Shaping a nanobody for an aromatic and acidic surface

How does a binder cover a surface where aromatic rings lie beside acidic side chains? Burying a ring is usually favorable, but burying a carboxylate strips away water that something must replace. That is the problem at this mostly helical site on the transcription regulator TrmB N-terminal domain-containing protein from an unclassified Mycobacterium. All structures here are predicted, and the binding outcomes are computed from them rather than measured.

The target sequence is: MSVNGLSPQDIAMAVLCCADGPLSTRALTERINVNREPVLTHERVYDALLELHRRGLVERRKSGRQAYWHVDYWQADAYWESVDRDAQVEVGDSH

The starting nanobody is: DVQLQASGGGSVQAGGSLRLSCVASQNINTFFYMGWYRQVPGSQRERVALIYNDNTKYAGSVEGRFTISRDNAKNSIYLQMNNLKPEDSAVYYCRAQGIRAYWGQGTQVTVSS

Predicted starting complex, target first:
């Protein structure tokens, strides 16, 4: 059932996919760190976002002085589909 | 575990319509997004339509003819297929994407000339 060892990029993608709209790096970092140990620093989240952006999976939109991020769902579908195709899923029946 | 059941396939003449349904075993608000895919034997499965929150996206080949929709109360998504063409013939699958992907069983759509 559970998937272990999500990368910072996977975590950022998942949280953005659950958001109702674009998030700033600060807002995303805050949401990622709710009930998370160890926390991801703002810098680590920003680096993950830059990599996702280079890959075409998220878009950056500037509003005033802040950058806001949102998922390109058509591209994200290919990302998740590739993970499923190649996945060797370890199912943890944690008790 | 999540189970998806797709239905509504069948045979129809070109120009006709069909409506596919996909019922999930849990609240569909918990997924990142859902979608419809199709596959012709010997080819890769292709995306047809995605629905996420209140937004939709379509493959270019079906835009304007197909409509994906969601009914949260029934834990279901639908694909209304209008003006069907022979090239739309395929096995159609629904997918729900969270951390893991869940796939429904296929439902055959056959469009004859």
């Amino acid at each position: 059932m559970s998937v272990n060892g999500l990368s910072p990029q996977d975590i950022a993608m998942a949280v953005l996919c659950c958001a109702d709209g674009p998030l700033s790096t600060r807002a995303l970092t805050e949401r990622i760190n709710v009930n998370r140990e160890p926390v991801l620093t703002h810098e680590r989240v920003y680096d993950a976002l830059l990599e996702l952006h280079r890959r075409g999976l998220v878009e950056r939109r500037k509003s005033g002085r802040q950058a806001y991020w949102h998922v390109d769902y058509w591209q994200a579908d290919a990302y998740w589909e590739s993970v499923d195709r190649d996945a060797q899923v370890e199912v943890g029946d944690s008790h | 575990d999540v189970q998806l059941q797709a239905s509504g396939g069948g045979s129809v003449q070109a120009g006709g319509s069909l409506r596919l349904s996909c019922v999930a075993s849990q609240n569909i608000n918990t997924f990142f997004y859902m979608g419809w895919y199709r596959q012709v034997p010997g080819s890769q499965r292709e995306r047809v339509a995605l629905i996420y929150n209140d937004n939709t996206k379509y493959a270019g080949s079906v835009e304007g003819r197909f409509t994906i929709s969601r009914d949260n109360a029934k834990n279901s998504i639908y694909l209304q297929m209008n003006n069907l063409k022979p090239e739309d013939s395929a096995v159609y699958y629904c997918r729900a994407q969270g951390i893991r992907a869940y796939w429904g069983q296929g439902t055959q759509v056959t469009v004859s000339s």

Numbering is sequential along each chain, with no antibody scheme. At the start, binder Phe32 in CDR1 rests against target Ala14, Cys17, Cys18 and Trp80. CDR2 covers target Tyr73 and Trp74, while binder Tyr33, Tyr37, Arg47 and Arg95 surround target Asp77. Every swap is made in the binder and judged against the current lead, initially this design.

Do Tyr33→Leu in CDR1, with Gln97→Ile and Ala101→Leu in CDR3, make the binder stick better? No, predicted binding is far worse, with no reliable placement on the target. Tyr33 normally touches target Tyr73 and hydrogen-bonds to Asp77, Gln97 meets target Trp80, and Ala101 has no regular partner. Leucine cannot supply that hydrogen bond, which may account for part of the loss.

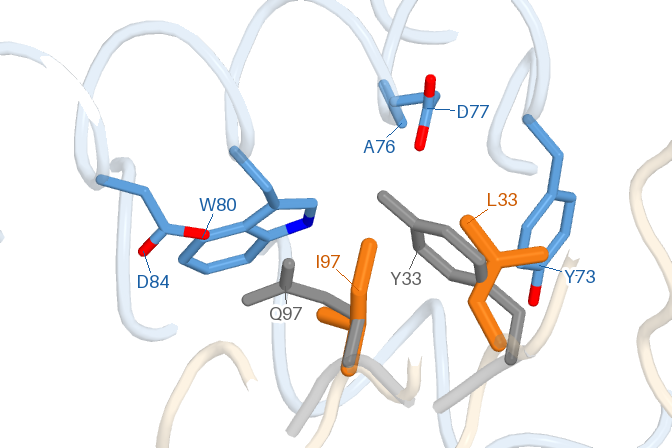
Tyr33→Leu and Gln97→Ile are overlaid on the earlier pose, with old side chains gray, new ones orange, and target residues including Tyr73, Asp77 and Trp80 blue. The close-ups each come from a single predicted structure, whose polar contacts are dashed; some don't hold up in repeat predictions, and the text doesn't count them.

Is binding better after Leu50→Arg in CDR2, or not? It is predicted to be much worse. Leu50 lies against target Tyr73 and Trp74, whereas the arginine candidate has no dependable pose. A long, charged side chain probably fits poorly against these rings.

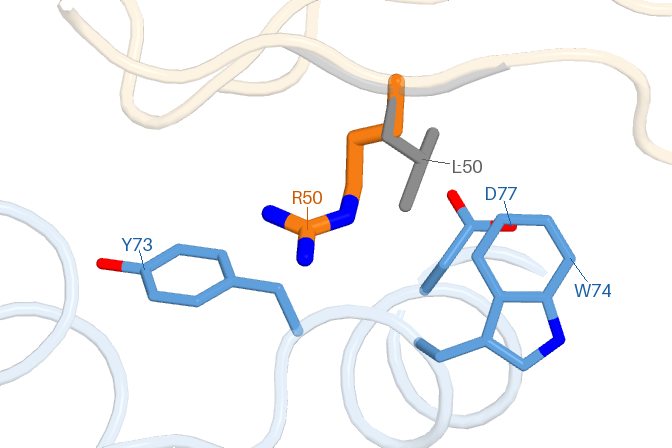
Leu50→Arg is overlaid on the earlier pose beside target Tyr73, Trp74 and Asp77.

Which binds more strongly, the current lead or a candidate with Lys57→Asp, Gln97→Arg and Ile99→Leu? The candidate is predicted to be stronger and becomes the current lead. Position 57 in CDR2 stays against target Trp74. In CDR3, Arg97 keeps the contact with target Trp80 and adds salt bridges to Glu81 and Asp84, while Leu99 settles onto target Leu6 and Trp80, which isoleucine only grazes. Charge pairing and closer packing may both help, though no swap can be credited alone.

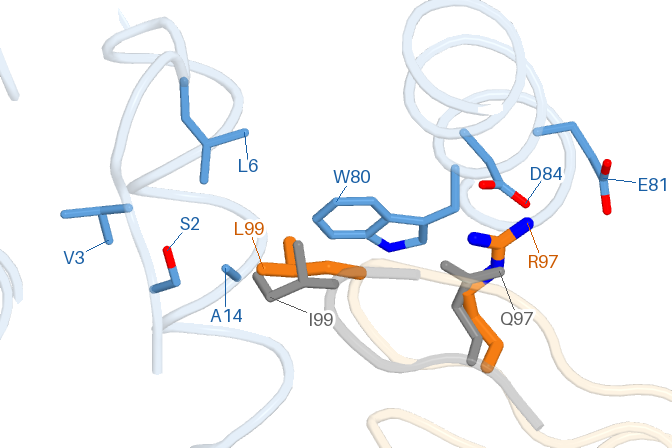
Ile99→Leu and Gln97→Arg appear with target Leu6, Trp80, Glu81 and Asp84.

Does Arg95→Lys in CDR3 reduce the binder's hold? No, the modelled hold becomes firmer, and the swap is kept. Either side chain forms salt bridges with target Asp77 and Glu81. Framework Tyr37 gains packing against target Asp77, although Leu99 leaves target Leu6. Perhaps lysine's smaller charged tip lets its neighbors fit better.

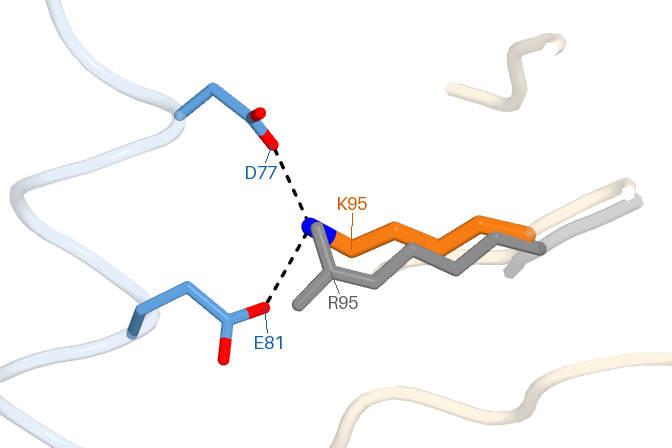
Arg95→Lys appears with target Asp77 and Glu81.

Do the CDR3 swaps Leu99→Asn and Ala101→Lys improve binding? No, predicted binding falls sharply. Lys101 forms a salt bridge with target Glu81, which alanine only skims, but Asn99 gives up target Trp80 and Tyr37 loses its packing against target Asp77. The added charge pair apparently cannot make up for this.

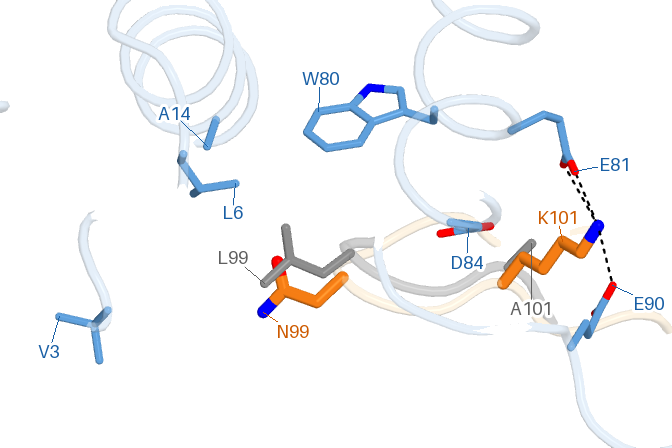
Leu99→Asn and Ala101→Lys appear with target Trp80, Glu81 and Asp84.

Is binding better with Leu99→His and Ala101→Asn? No, it is computed to be far worse. His99 leaves target Trp80 without finding a stable partner, Asn101 stays as peripheral as alanine, and Arg97 loses its salt bridge to target Glu81. This suggests that position 99 suits a nonpolar side chain.

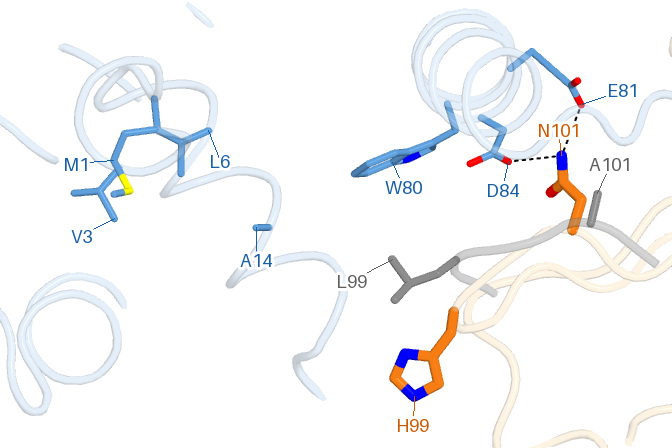
Leu99→His and Ala101→Asn appear with target Trp80, Glu81 and Asp84.

How does Tyr52→Asp with Leu99→Ala rank against the current lead? The lead is predicted to bind much more strongly. In CDR2, Asp52 still meets target Tyr73, but without a ring. Ala99 loses target Trp80, and Tyr37 again loses packing against target Asp77. Either swap could remove useful nonpolar surface.

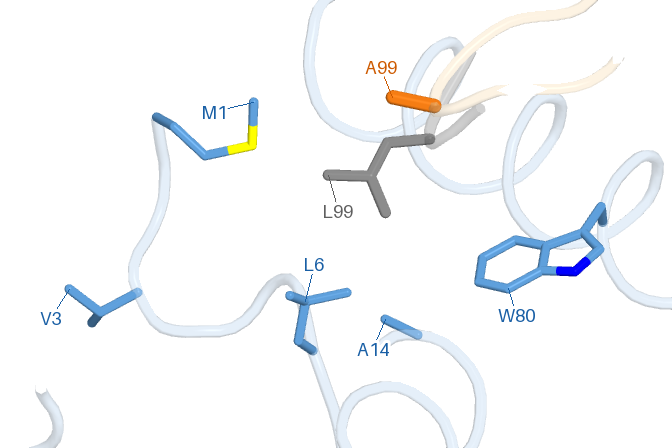
Leu99→Ala appears with target Leu6, Ala14 and Trp80.

Do Tyr33→Lys and Tyr52→Trp loosen the hold? Yes, the predicted hold is greatly reduced, and no trustworthy pose emerges. Both tyrosines normally lean on target Tyr73, and Tyr33 hydrogen-bonds to target Asp77. Lysine may be a poor substitute for that ring and hydroxyl, or tryptophan may be too bulky.

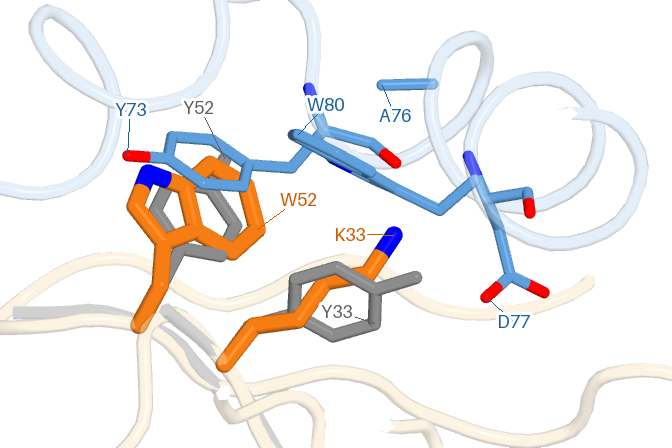
Tyr33→Lys and Tyr52→Trp are overlaid on the earlier pose beside target Tyr73 and Asp77.

Does the binder stick better with Phe32→Tyr, Lys95→Leu and Arg97→Tyr? No, modelled binding is far worse, and the new contacts are uncertain. The swaps remove charges that pair with target Asp77, Glu81 and Asp84, and add a hydroxyl to the ring beside target Cys17 and Cys18. Any of these changes could be costly.

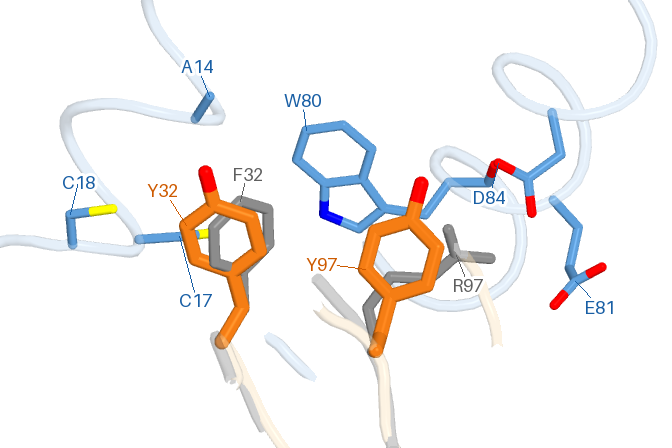
Phe32→Tyr and Arg97→Tyr are overlaid on the earlier pose beside target Cys17, Cys18, Trp80, Glu81 and Asp84.

Is binding better after the CDR2 swaps Tyr52→Leu, Asp57→Ser and Ala59→Val, or not? The prediction is much worse. Leu52 keeps target Tyr73 and adds Cys17, positions 57 and 59 stay on target Trp74, and binder Asn55 reaches target Tyr73. However, binder Tyr33, Tyr37 and Leu99 lose packing against target Tyr73, Asp77 and Trp80, respectively. Local gains seem to come at the expense of the wider fit.

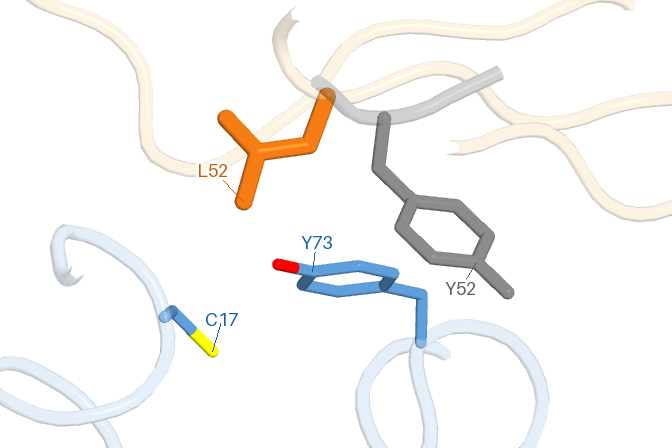
Tyr52→Leu appears with target Cys17 and Tyr73.

Which binds more strongly, the current lead or a candidate with Tyr58→Met and Arg97→Met? The candidate comes out stronger in the prediction, and both swaps carry forward. Position 58 in CDR2 only brushes target Trp74, before and after. Met97 gives up arginine's salt bridges but lies along target Trp80 and Glu81, while binder Arg100 now pairs with target Asp84. Dividing packing and charge pairing between residues may help, though Met58 could contribute too.

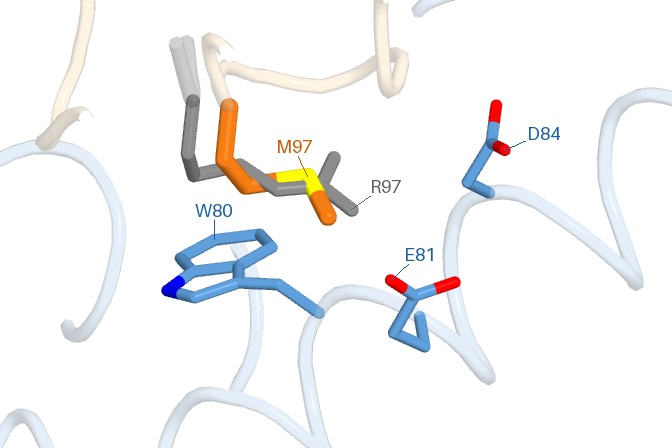
Arg97→Met appears with target Trp80, Glu81 and Asp84.

Does Phe32→Trp weaken the hold? Yes, the computed hold drops steeply. Tryptophan touches the same target residues as phenylalanine, but Leu99 loses target Trp80 and Arg100 loses its salt bridge to target Asp84. The larger ring may push CDR3 out of place.

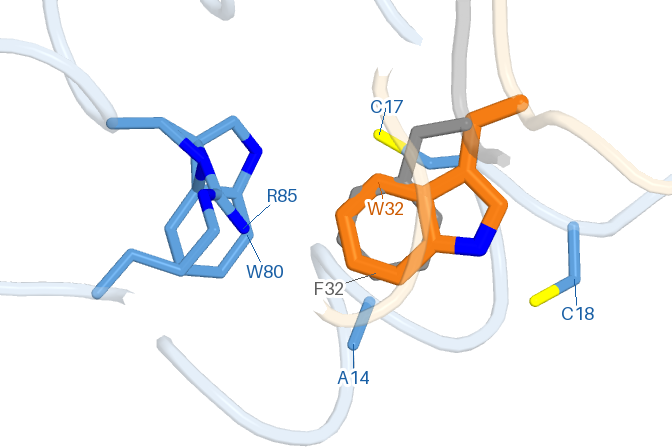
Phe32→Trp appears with target Ala14, Cys17, Cys18 and Trp80.

Does Arg100→Met in CDR3 make the binder stick better? No, predicted binding is far worse. The salt bridge to target Asp84 gives way to a glancing contact. Because this swap comes alone and keeps a long side chain, it points to the value of the charge.

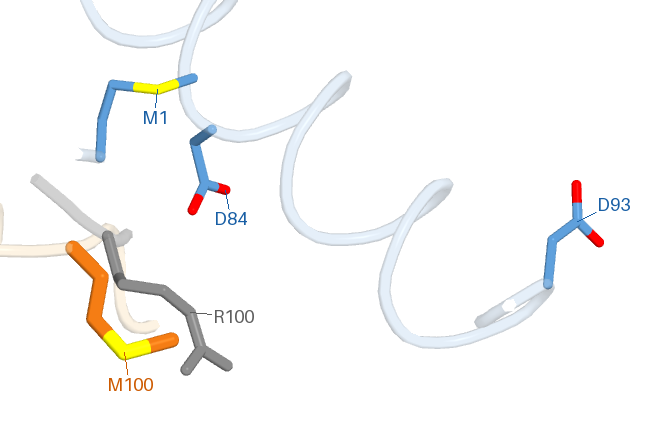
Arg100→Met appears with target Met1, Asp84 and Asp93.

Is binding better after Ala59→Val, Lys95→Leu and Gly98→Asp? No, it is expected to be much worse, and the binder cannot be placed reliably. In the current lead, Ala59 meets target Trp74 and Gly98 skims target Trp80. Removing Lys95's pairing with target Asp77 and Glu81 while adding an acid nearby plausibly spoils the charge match.

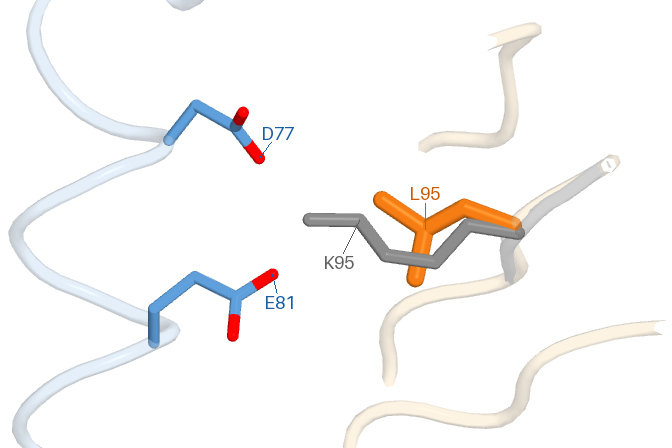
Lys95→Leu is overlaid on the earlier pose beside target Asp77 and Glu81.

How does Lys95→Arg with Met97→Ile rank against the current lead? The lead's predicted binding is far stronger. Arg95 retains the salt bridges to target Asp77 and Glu81, while Ile97 keeps target Trp80 but loses Glu81. Isoleucine's shorter reach may compound the disadvantage already seen for arginine at 95.

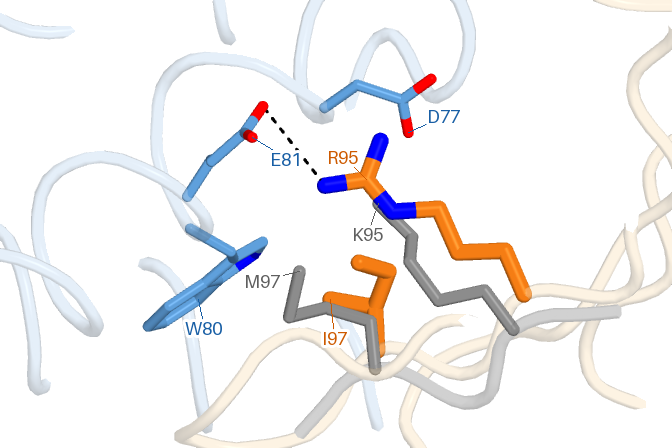
Lys95→Arg and Met97→Ile appear with target Asp77, Trp80 and Glu81.

Does Phe32→Pro reduce the hold? Yes, the modelled hold is much weaker. Proline retains target Cys17 and Cys18 but loses Ala14 and Trp80. As with tryptophan, Leu99 and Arg100 lose their contacts with target Trp80 and Asp84, suggesting that phenylalanine's size and shape help seat CDR3.

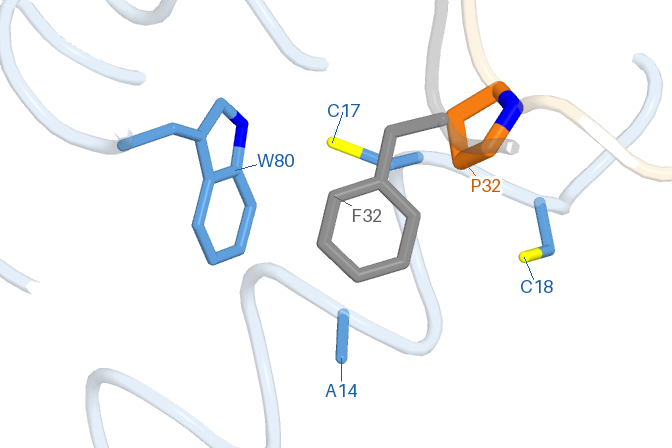
Phe32→Pro appears with target Ala14, Cys17, Cys18 and Trp80.

Does Asp57→Tyr help the binder stick? No, predicted binding is far worse. Tyr57 keeps target Trp74 and adds Tyr73, and binder Tyr52 gains a hydrogen bond to the backbone of target Ala19, but Leu50 loses target Tyr73. The new ring may displace leucine, although these contacts do not clearly explain so large a loss.

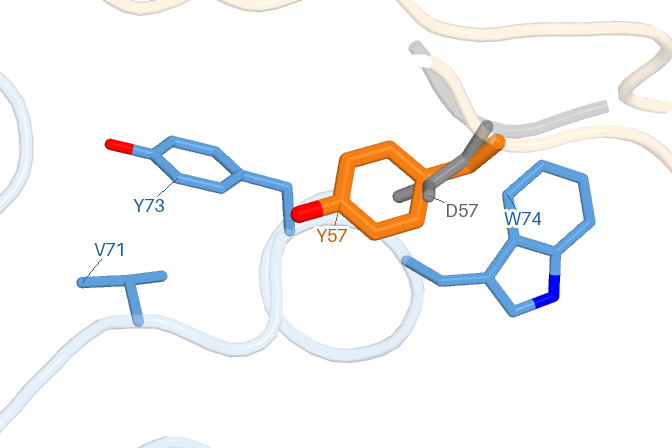
Asp57→Tyr appears with target Val71, Tyr73 and Trp74.

The best design overall carries Lys57→Asp, Tyr58→Met, Arg95→Lys, Gln97→Met and Ile99→Leu. It has a confidently modelled interface and is predicted to bind far better than the start.

Its sequence is: DVQLQASGGGSVQAGGSLRLSCVASQNINTFFYMGWYRQVPGSQRERVALIYNDNTDMAGSVEGRFTISRDNAKNSIYLQMNNLKPEDSAVYYCKAMGLRAYWGQGTQVTVSS

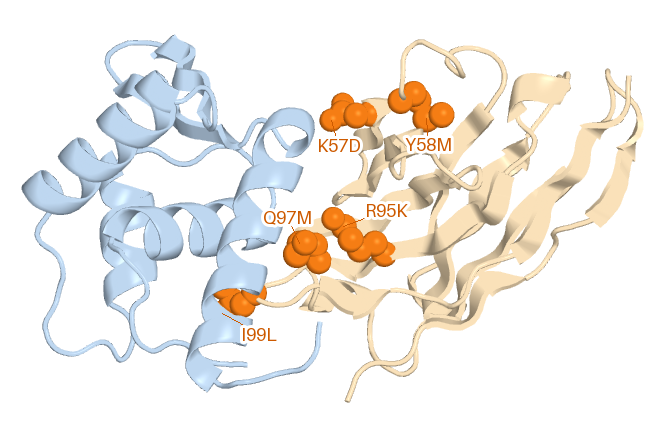
The final complex shows the target in pale blue and the binder in pale orange, with side chains that differ from the start as orange spheres.

What, then, does this target want? Around its Trp80, the predictions favor well-fitted nonpolar side chains: binder Phe32, Met97 and Leu99, the last also reaching target Met1 and Leu6. Over target Tyr73 and Trp74, they favor keeping binder Leu50, Tyr52, Asp57 and Ala59. For the acids, they favor hydrogen bonds from binder Tyr33 and Tyr37 to target Asp77, and positive partners: Arg47 for target Asp77, Lys95 for target Asp77 and Glu81, and Arg100 for target Asp84.

The clearest evidence comes from single swaps, which favor lysine over arginine at binder position 95 and warn against tryptophan or proline at 32, arginine at 50, tyrosine at 57 and losing the charge at 100. Combined swaps argue more tentatively against replacing Tyr33, neutralizing 95, or making 99 small or polar. Above all, the predictions discourage buying a new contact at the cost of the packing on the target's aromatic rings.